# Mutating a nanobody against a fission yeast EH domain

The nanobody covered a mostly helical surface on the EH domain of the uncharacterized calcium-binding protein C800.10c from Schizosaccharomyces pombe. Hydrophobic and acidic side chains lay close together there, bordered by polar loops.

Target sequence: DLTSFCQLFSNVDKAHKGYVSGSEAYSFFLASKLPEDVLAQIWDLSDTNSNGKLNIGEFCISLYLIKLKLSGKELPKVLPSSMLSSVAPL

Starting nanobody (VHH) sequence: ELQLVESGGGLVQAGGSLTVSCAASGFTVGDFRMGWSRQAPGKERELVAYIKISGRTYYEDTVKGRFTISRDNAKNTLYLQMNSLKPEDTAMYYCARPGIGGDGHYYWGQGTQVTVSG

A model of the two together, with the target as the first chain:
């Protein structure tokens, strides 16, 4: 759920900057065992502000997308507006 | 084998226009964020523009309104249309398939030289 995702964000964003960099997220993403091509697609979808960093909401999106792929489902080409709405308060 | 081949560079007068192309093989350009970077002599490589999987585009401030990134998925080709060129735009232009953030970033071509005189 969203609370668990936010706790994971704190563990990756150790310096408490409010965002995770590509290098910080890279190690975390690779632990999923998903192919690098898939992780690049997840990153593109998650980085909604297109600034090369993931804030907490974007990070939560990335975790959801990772779980989606691990369950054998396909990634969307465009994020559903319901997903964007669910992370907007963060 | 993943490969990116840039072409279309050349000499152009200030105020002119030029389109550079990037032919991709080994993957489908529409399945990844794709971008153009440039490197002027003595400077670090800088991102110029990119196009997301969704088709949304982003531009560095110094090129906004003058440059247009696009892709043709049927030809598996990325383009950069450059208008109102300035001497400051002189650089080697590289297409790339960026990885996660700035890490795992990939460049596969030699680049194509754009020289703006005037």
């Amino acid at each position: 759920d969203l609370t668990s995702f936010c706790q994971l964000f704190s563990n990756v964003d150790k310096a408490h900057k409010g965002y995770v960099s590509g290098s910080e997220a890279y190690s975390f993403f690779l632990a999923s065992k998903l192919p690098e091509d898939v992780l690049a697609q997840i990153w593109d979808l998650s980085d909604t502000n297109s600034n090369g960093k993931l804030n907490i909401g974007e990070f939560c999106i990335s975790l959801y997308l990772i779980k989606l792929k691990l369950s054998g489902k396909e990634l969307p080409k465009v994020l559903p507006s319901s997903m964007l709405s669910s992370v907007a308060p963060l | 084998e993943l490969q990116l081949v840039e072409s279309g560079g050349g000499l152009v007068q200030a105020g002119g226009s030029l389109t550079v192309s990037c032919a991709a093989s080994g993957f489908t350009v529409g399945d990844f964020r794709m971008g153009w970077s440039r490197q002027a002599p003595g400077k670090e490589r800088e991102l110029v523009a990119y196009i997301k999987i969704s088709g949304r585009t982003y531009y560095e401030d110094t090129v906004k309104g003058r440059f247009t990134i696009s892709r043709d998925n049927a030809k598996n080709t990325l383009y950069l249309q450059m208008n109102s060129l300035k001497p400051e735009d002189t650089a080697m232009y590289y297409c790339a398939r960026p990885g996660i953030g700035g890490d795992g970033h990939y460049y596969w071509g030699q680049g194509t030289q754009v020289t703006v005189s005037g």

The target's helices presented Y26, L39, A40 and W43 alongside D37, Q41 and D44, and its loops supplied S50 and K77. Numbering ran sequentially along each chain, with no antibody scheme. Every structure and every verdict on binding came from computation, not measurement.

## I53→Y and G101→H

In the binder's CDR2, I53 rested against target Q41, D44 and K77, with a backbone hydrogen bond to D44. G101 in CDR3 grazed target G22, W43 and G52. Introduced together, the mutations lowered the predicted affinity.

The mutant had no reliable pose and was dropped. Either new ring may have crowded the interface, but their effects could not be separated.

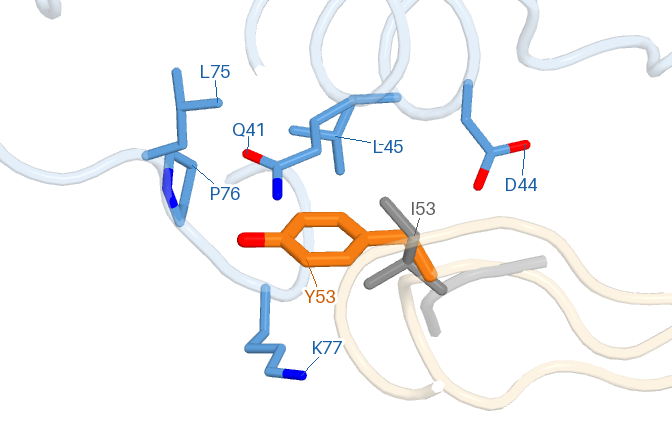
I53→Y near target Q41, D44, L45 and K77, with the old side chain gray, the new one orange and target residues blue. The close-ups each come from a single predicted structure, whose polar contacts are dashed; only those that persist from model to model count as bonds in the text.

## F32→Y and Y58→N

F32 in CDR1 lay against target D37 and Q41, while Y58 in CDR2 touched and hydrogen-bonded to target S50. Our model suggested that the pair hindered recognition of the target.

Without a dependable pose, contacts could not explain the result. Neither mutation was kept.

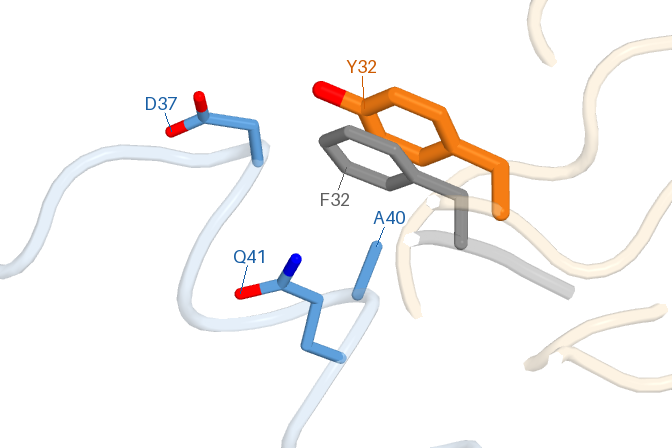
F32→Y beside target D37, A40 and Q41.

## F32→N and Y106→R

Binder F32 contacted target D37 and Q41, whereas Y106 in CDR3 had no lasting contact. This mutant was flagged as probably far looser than the working design.

Its placement was uncertain, and it was set aside. Losing the aromatic ring at position 32 was a plausible cause, though the new arginine could also have disturbed CDR3.

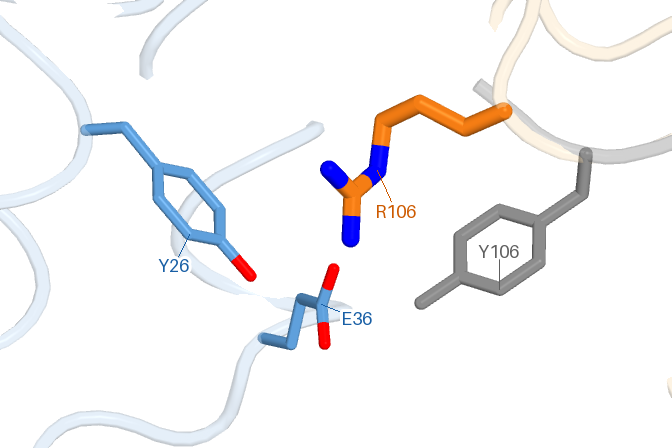
Y106→R laid onto the earlier design's pose, with target Y26 and E36.

## F32→Y and Y58→I

Binder F32 sat on target D37 and Q41, and binder Y58 held target S50 through packing and a hydrogen bond. The pair was annotated as affinity-enhancing in the prediction and entered the working design.

Y32 kept the same partners. I58 still leaned on target S50, although binder positions 58 and 52 both lost their hydrogen bonds to it. This mutant differed from the earlier F32→Y mutant only at position 58, so isoleucine outranked asparagine there, perhaps through better nonpolar packing.

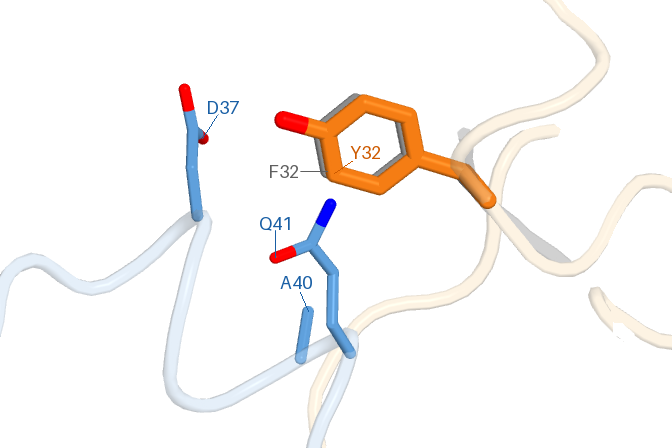
F32→Y with target D37, A40 and Q41.

## G102→T

G102 in CDR3 made only glancing contact with target W43. In the calculation, threonine appeared to boost binding, and it was carried forward.

T102 had no persistent target contact, so contacts did not explain the gain. An effect on loop shape was possible.

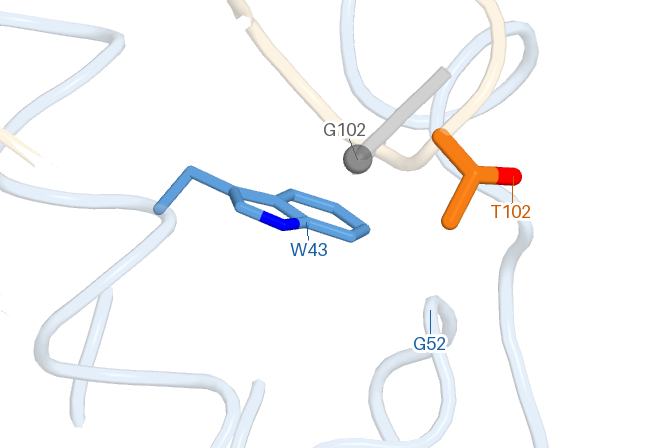
G102→T near target W43 and G52.

## R33→W

R33 in CDR1 lay against target D44. With tryptophan introduced, the computed affinity was compromised, and R33 stayed.

W33 still met D44. Binder I100 gained contact with target F29 and binder D103 a hydrogen bond to target S23, while binder I53 lost target K77. Removing a positive charge beside an aspartate probably contributed to the decline.

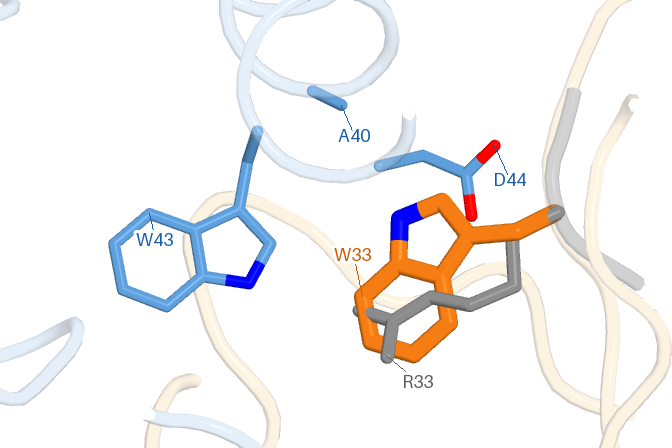
R33→W beside target A40, W43 and D44.

## G30→Q

G30 in CDR1 just brushed target K77. Our model suggested that glutamine left recognition essentially unaffected.

Q30 found no regular partner, consistent with a position at the rim of the interface. The working design kept glycine.

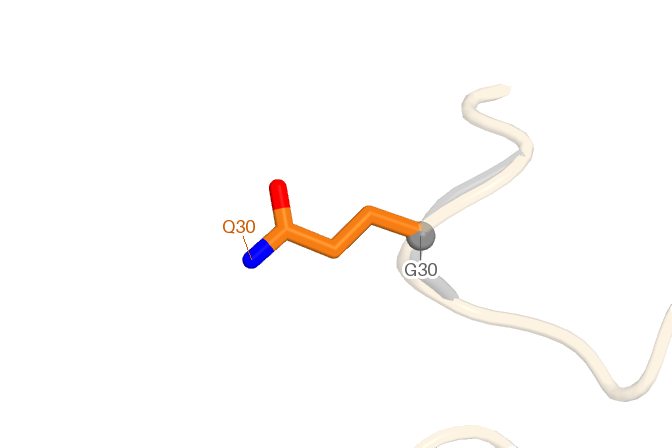
G30→Q, with no target residue close enough to be drawn.

## I53→K

Binder I53 nestled among target Q41, D44 and K77. The lysine mutant was flagged as likely to bind far more loosely than the working design and was dropped.

No trustworthy pose emerged. This single mutation showed that position 53 was sensitive, probably because it needed compact hydrophobic packing. A positive charge near target K77 may have added repulsion.

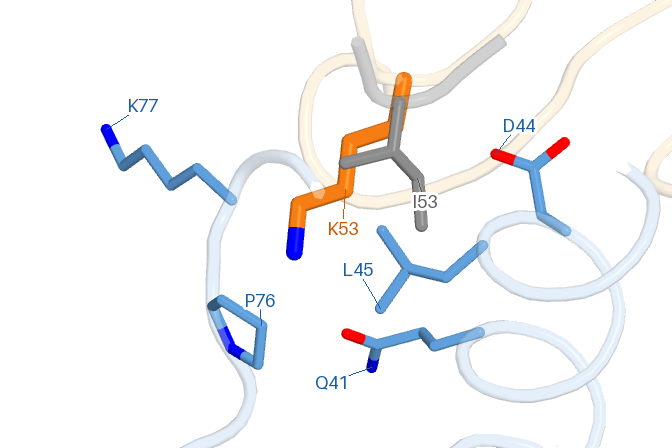
I53→K among target Q41, D44, L45 and K77.

## K52→N

K52 in CDR2 lay along target D44, formed a salt bridge with it, and hydrogen-bonded to the backbone of target D44 and D47. The predicted annotation for asparagine was strongly affinity-reducing, so lysine remained.

The mutant could not be placed reliably. A shorter, neutral side chain could form no salt bridge and probably fell short of those backbone oxygens.

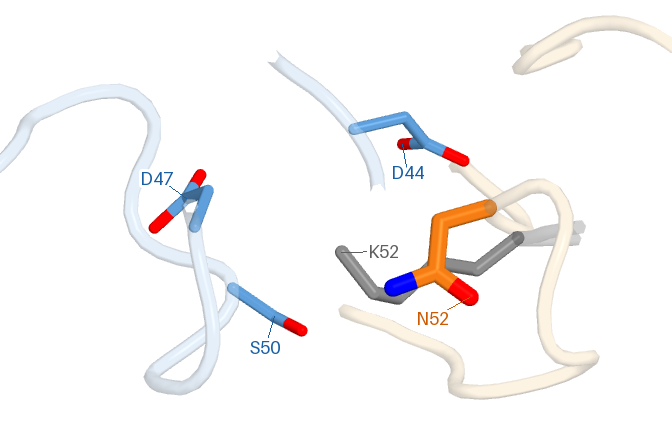
K52→N near target D44, D47 and S50.

## I53→Q, R56→T, G101→D and D103→S

In CDR2, I53 contacted target Q41, D44 and K77, and R56 hydrogen-bonded to target S50 and the T48 backbone. In CDR3, G101 skimmed target G22 and W43, and D103 skimmed target S23. As computed, the combination appeared to compromise binding severely.

The pose was unresolved, and nothing was kept. A polar residue at position 53 was one suspect, but no mutation could be singled out.

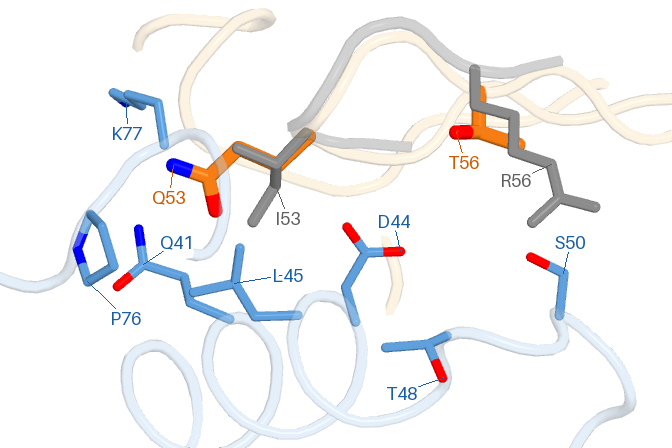
I53→Q and R56→T laid onto the earlier design's pose, with target Q41, D44, T48, S50 and K77.

## Y32→F, Y50→N, S54→N and P98→G

Binder Y32 covered target D37 and Q41. In CDR2, Y50 hydrogen-bonded to the backbone of target S50, and S54 grazed target K77 and V78. P98 in CDR3 had no stable contact. Introduced together, these mutations improved the predicted affinity, and all joined the working design.

F32 and N54 kept their predecessors' contacts, N50 lost the hydrogen bond, and G98 lightly touched target A40. Elsewhere, binder R33 gained a salt bridge with target D44, binder K52 reached target S50, and binder I53 reached target L45. The loops may have settled more closely around D44, though no single mutation could be credited.

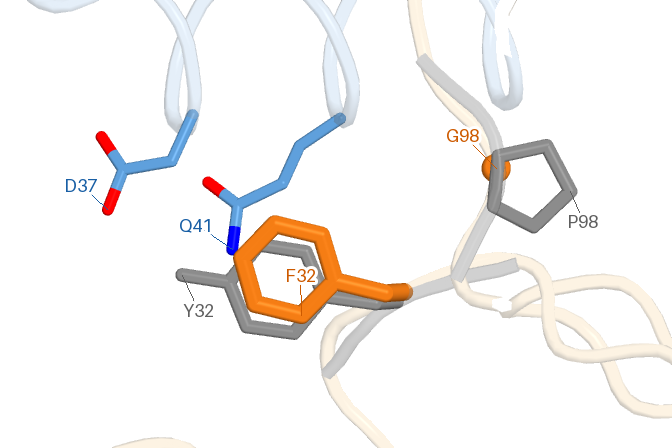
Y32→F and P98→G with target D37 and Q41.

## F32→R

Binder F32 rested on target D37 and Q41. Our model suggested that arginine greatly hindered recognition, and phenylalanine stayed.

There was no credible pose to inspect. Despite the nearby acid, this spot seemed to prefer an aromatic ring against the helix, in keeping with its tolerance of tyrosine and the poor showing of the F32→N mutant.

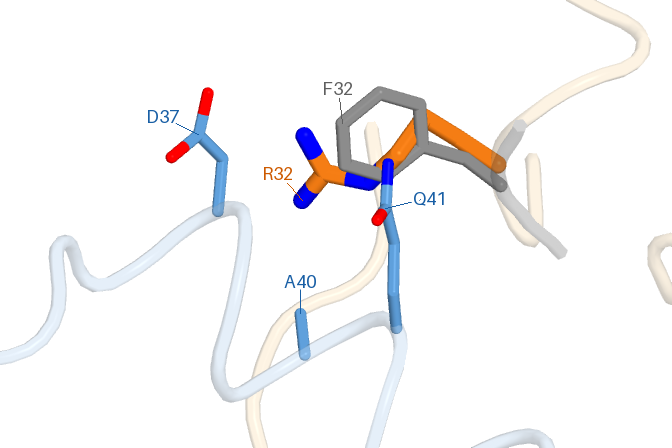
F32→R beside target D37, A40 and Q41.

## D31→T and G99→W

D31 in CDR1 formed a salt bridge with target K77 and a backbone hydrogen bond to target Q41. G99 in CDR3 brushed target A40 and W43. The mutant was flagged as probably much looser than the working design.

It lacked a convincing pose and was discarded. The lost charge, a bulky indole in place of glycine, or both could have been responsible.

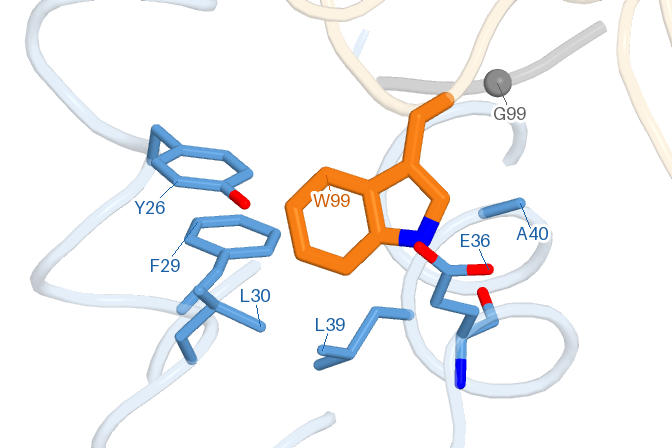
G99→W near target Y26, F29, L39 and A40.

## K52→R, N54→E, I100→Y and G101→V

Binder K52 engaged target D44, D47 and S50, while binder N54 grazed target K77 and V78. In CDR3, I100 sat against target G22, Y26, L39 and W43, and G101 skimmed G22 and W43. The set was annotated as sharply reducing the modelled affinity and was not kept.

The binding geometry was uncertain. Every replacement was larger, so crowding was plausible but could not be traced to one position.

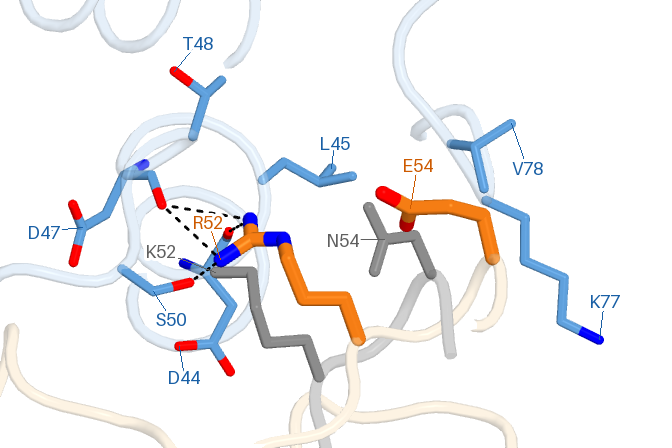
K52→R and N54→E with target D44, D47, S50, K77 and V78.

## T102→G

Binder T102 by now lightly touched target G52. In the calculation, restoring glycine appeared to be neutral, and the working design retained threonine.

G102 made a backbone-to-backbone hydrogen bond with target G52. That bond may have offset the loss of threonine, or threonine's earlier advantage may have depended on the surrounding sequence.

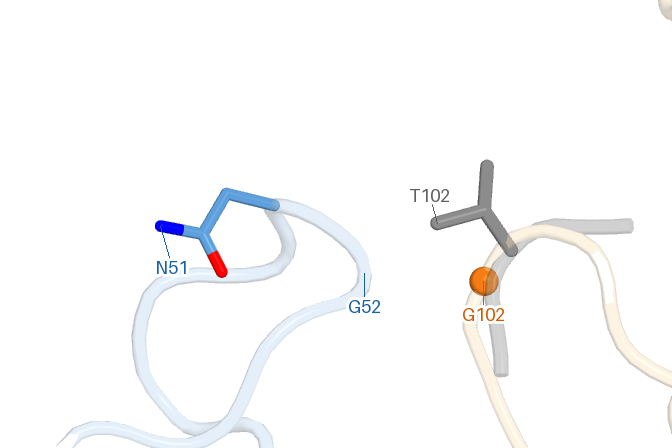
T102→G near target N51 and G52.

## R33→V

Binder R33 both lay against target D44 and formed a salt bridge with it. Introducing valine greatly reduced the predicted affinity, so arginine remained.

V33 still touched D44 but could not pair with its charge. As with tryptophan, contact alone seemed a poor substitute for a positive side chain.

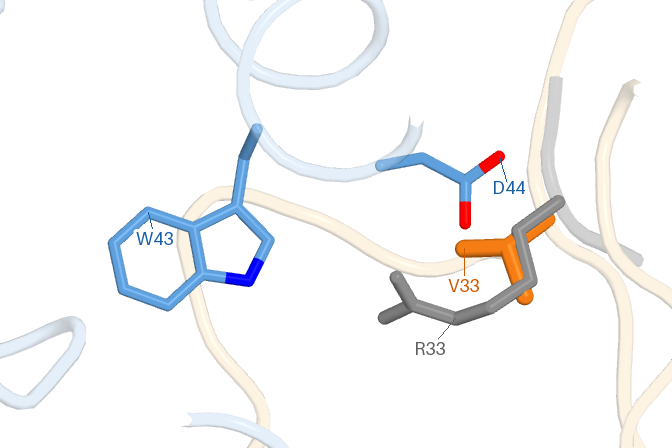
R33→V beside target W43 and D44.

## D31→Y and I53→V

Binder D31 paired with target K77 and hydrogen-bonded to Q41, while binder I53 fitted against target Q41, D44, L45 and K77. Our model suggested that these mutations strongly hindered recognition, and both were dropped.

Y31 only brushed its former partners. V53 kept the backbone hydrogen bond to D44 but lost the packing, and binder K52 traded packing against target S50 for a hydrogen bond. The missing salt bridge and the shorter hydrophobic side chain were both plausible causes.

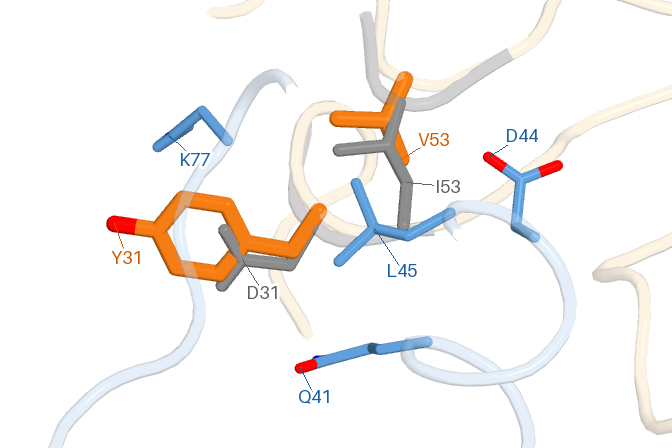
I53→V and D31→Y with target Q41, D44, L45 and K77.

## I100→Y and G101→S

Binder I100 occupied the patch formed by target G22, Y26, L39 and W43, with binder G101 at its edge. The mutant was flagged as probably looser than the working design and was not adopted.

Y100 kept target Y26 and L39 and made a backbone hydrogen bond to W43, but no longer packed against G22 or W43. S101 remained marginal. Binder F32 and N54 gained packing against target A40 and V78, respectively. A flat ring may have fitted the patch less well than branched isoleucine, although serine's effect was not isolated.

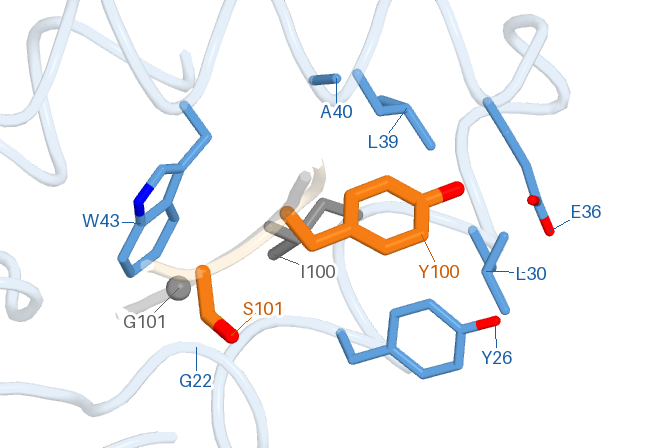
I100→Y and G101→S with target G22, Y26, L39 and W43.

## The final design

The best design carried Y50→N, S54→N, Y58→I, P98→G and G102→T, with position 32 back at phenylalanine. Its interface was confidently modelled, and its predicted binding ranked far above that of the start.

Final sequence: ELQLVESGGGLVQAGGSLTVSCAASGFTVGDFRMGWSRQAPGKERELVANIKINGRTIYEDTVKGRFTISRDNAKNTLYLQMNSLKPEDTAMYYCARGGIGTDGHYYWGQGTQVTVSG

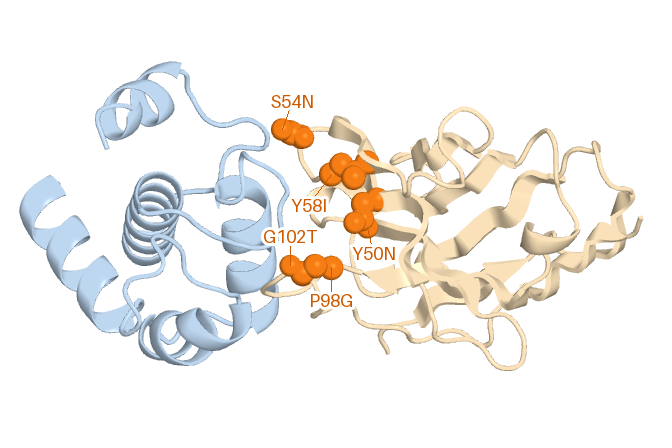
The whole final complex, with the target pale blue, the binder pale orange and side chains that differ from the start as orange spheres.

## What this target wanted from a binder

The predictions favored positive charge around target D44, supplied by binder R33 and K52, with the lysine also reaching the target backbone. They favored an aromatic ring at binder position 32 over target D37 and Q41, isoleucine at 53 against target Q41, D44, L45 and K77, and isoleucine over asparagine at 58 beside target S50. Binder I100 on the hydrophobic patch, D31 opposite target K77 and R56 beside target S50 also carried the interface, although these were changed only in combination.

The predictions argued against neutral replacements at binder positions 33 and 52, and against positive charge at 32 or 53, even beside acidic target residues. Every mutant that enlarged binder G99 or G101 also ranked lower, always alongside other mutations, so glycine remained the cautious choice there. Binder positions 30 and 102 appeared more tolerant of change.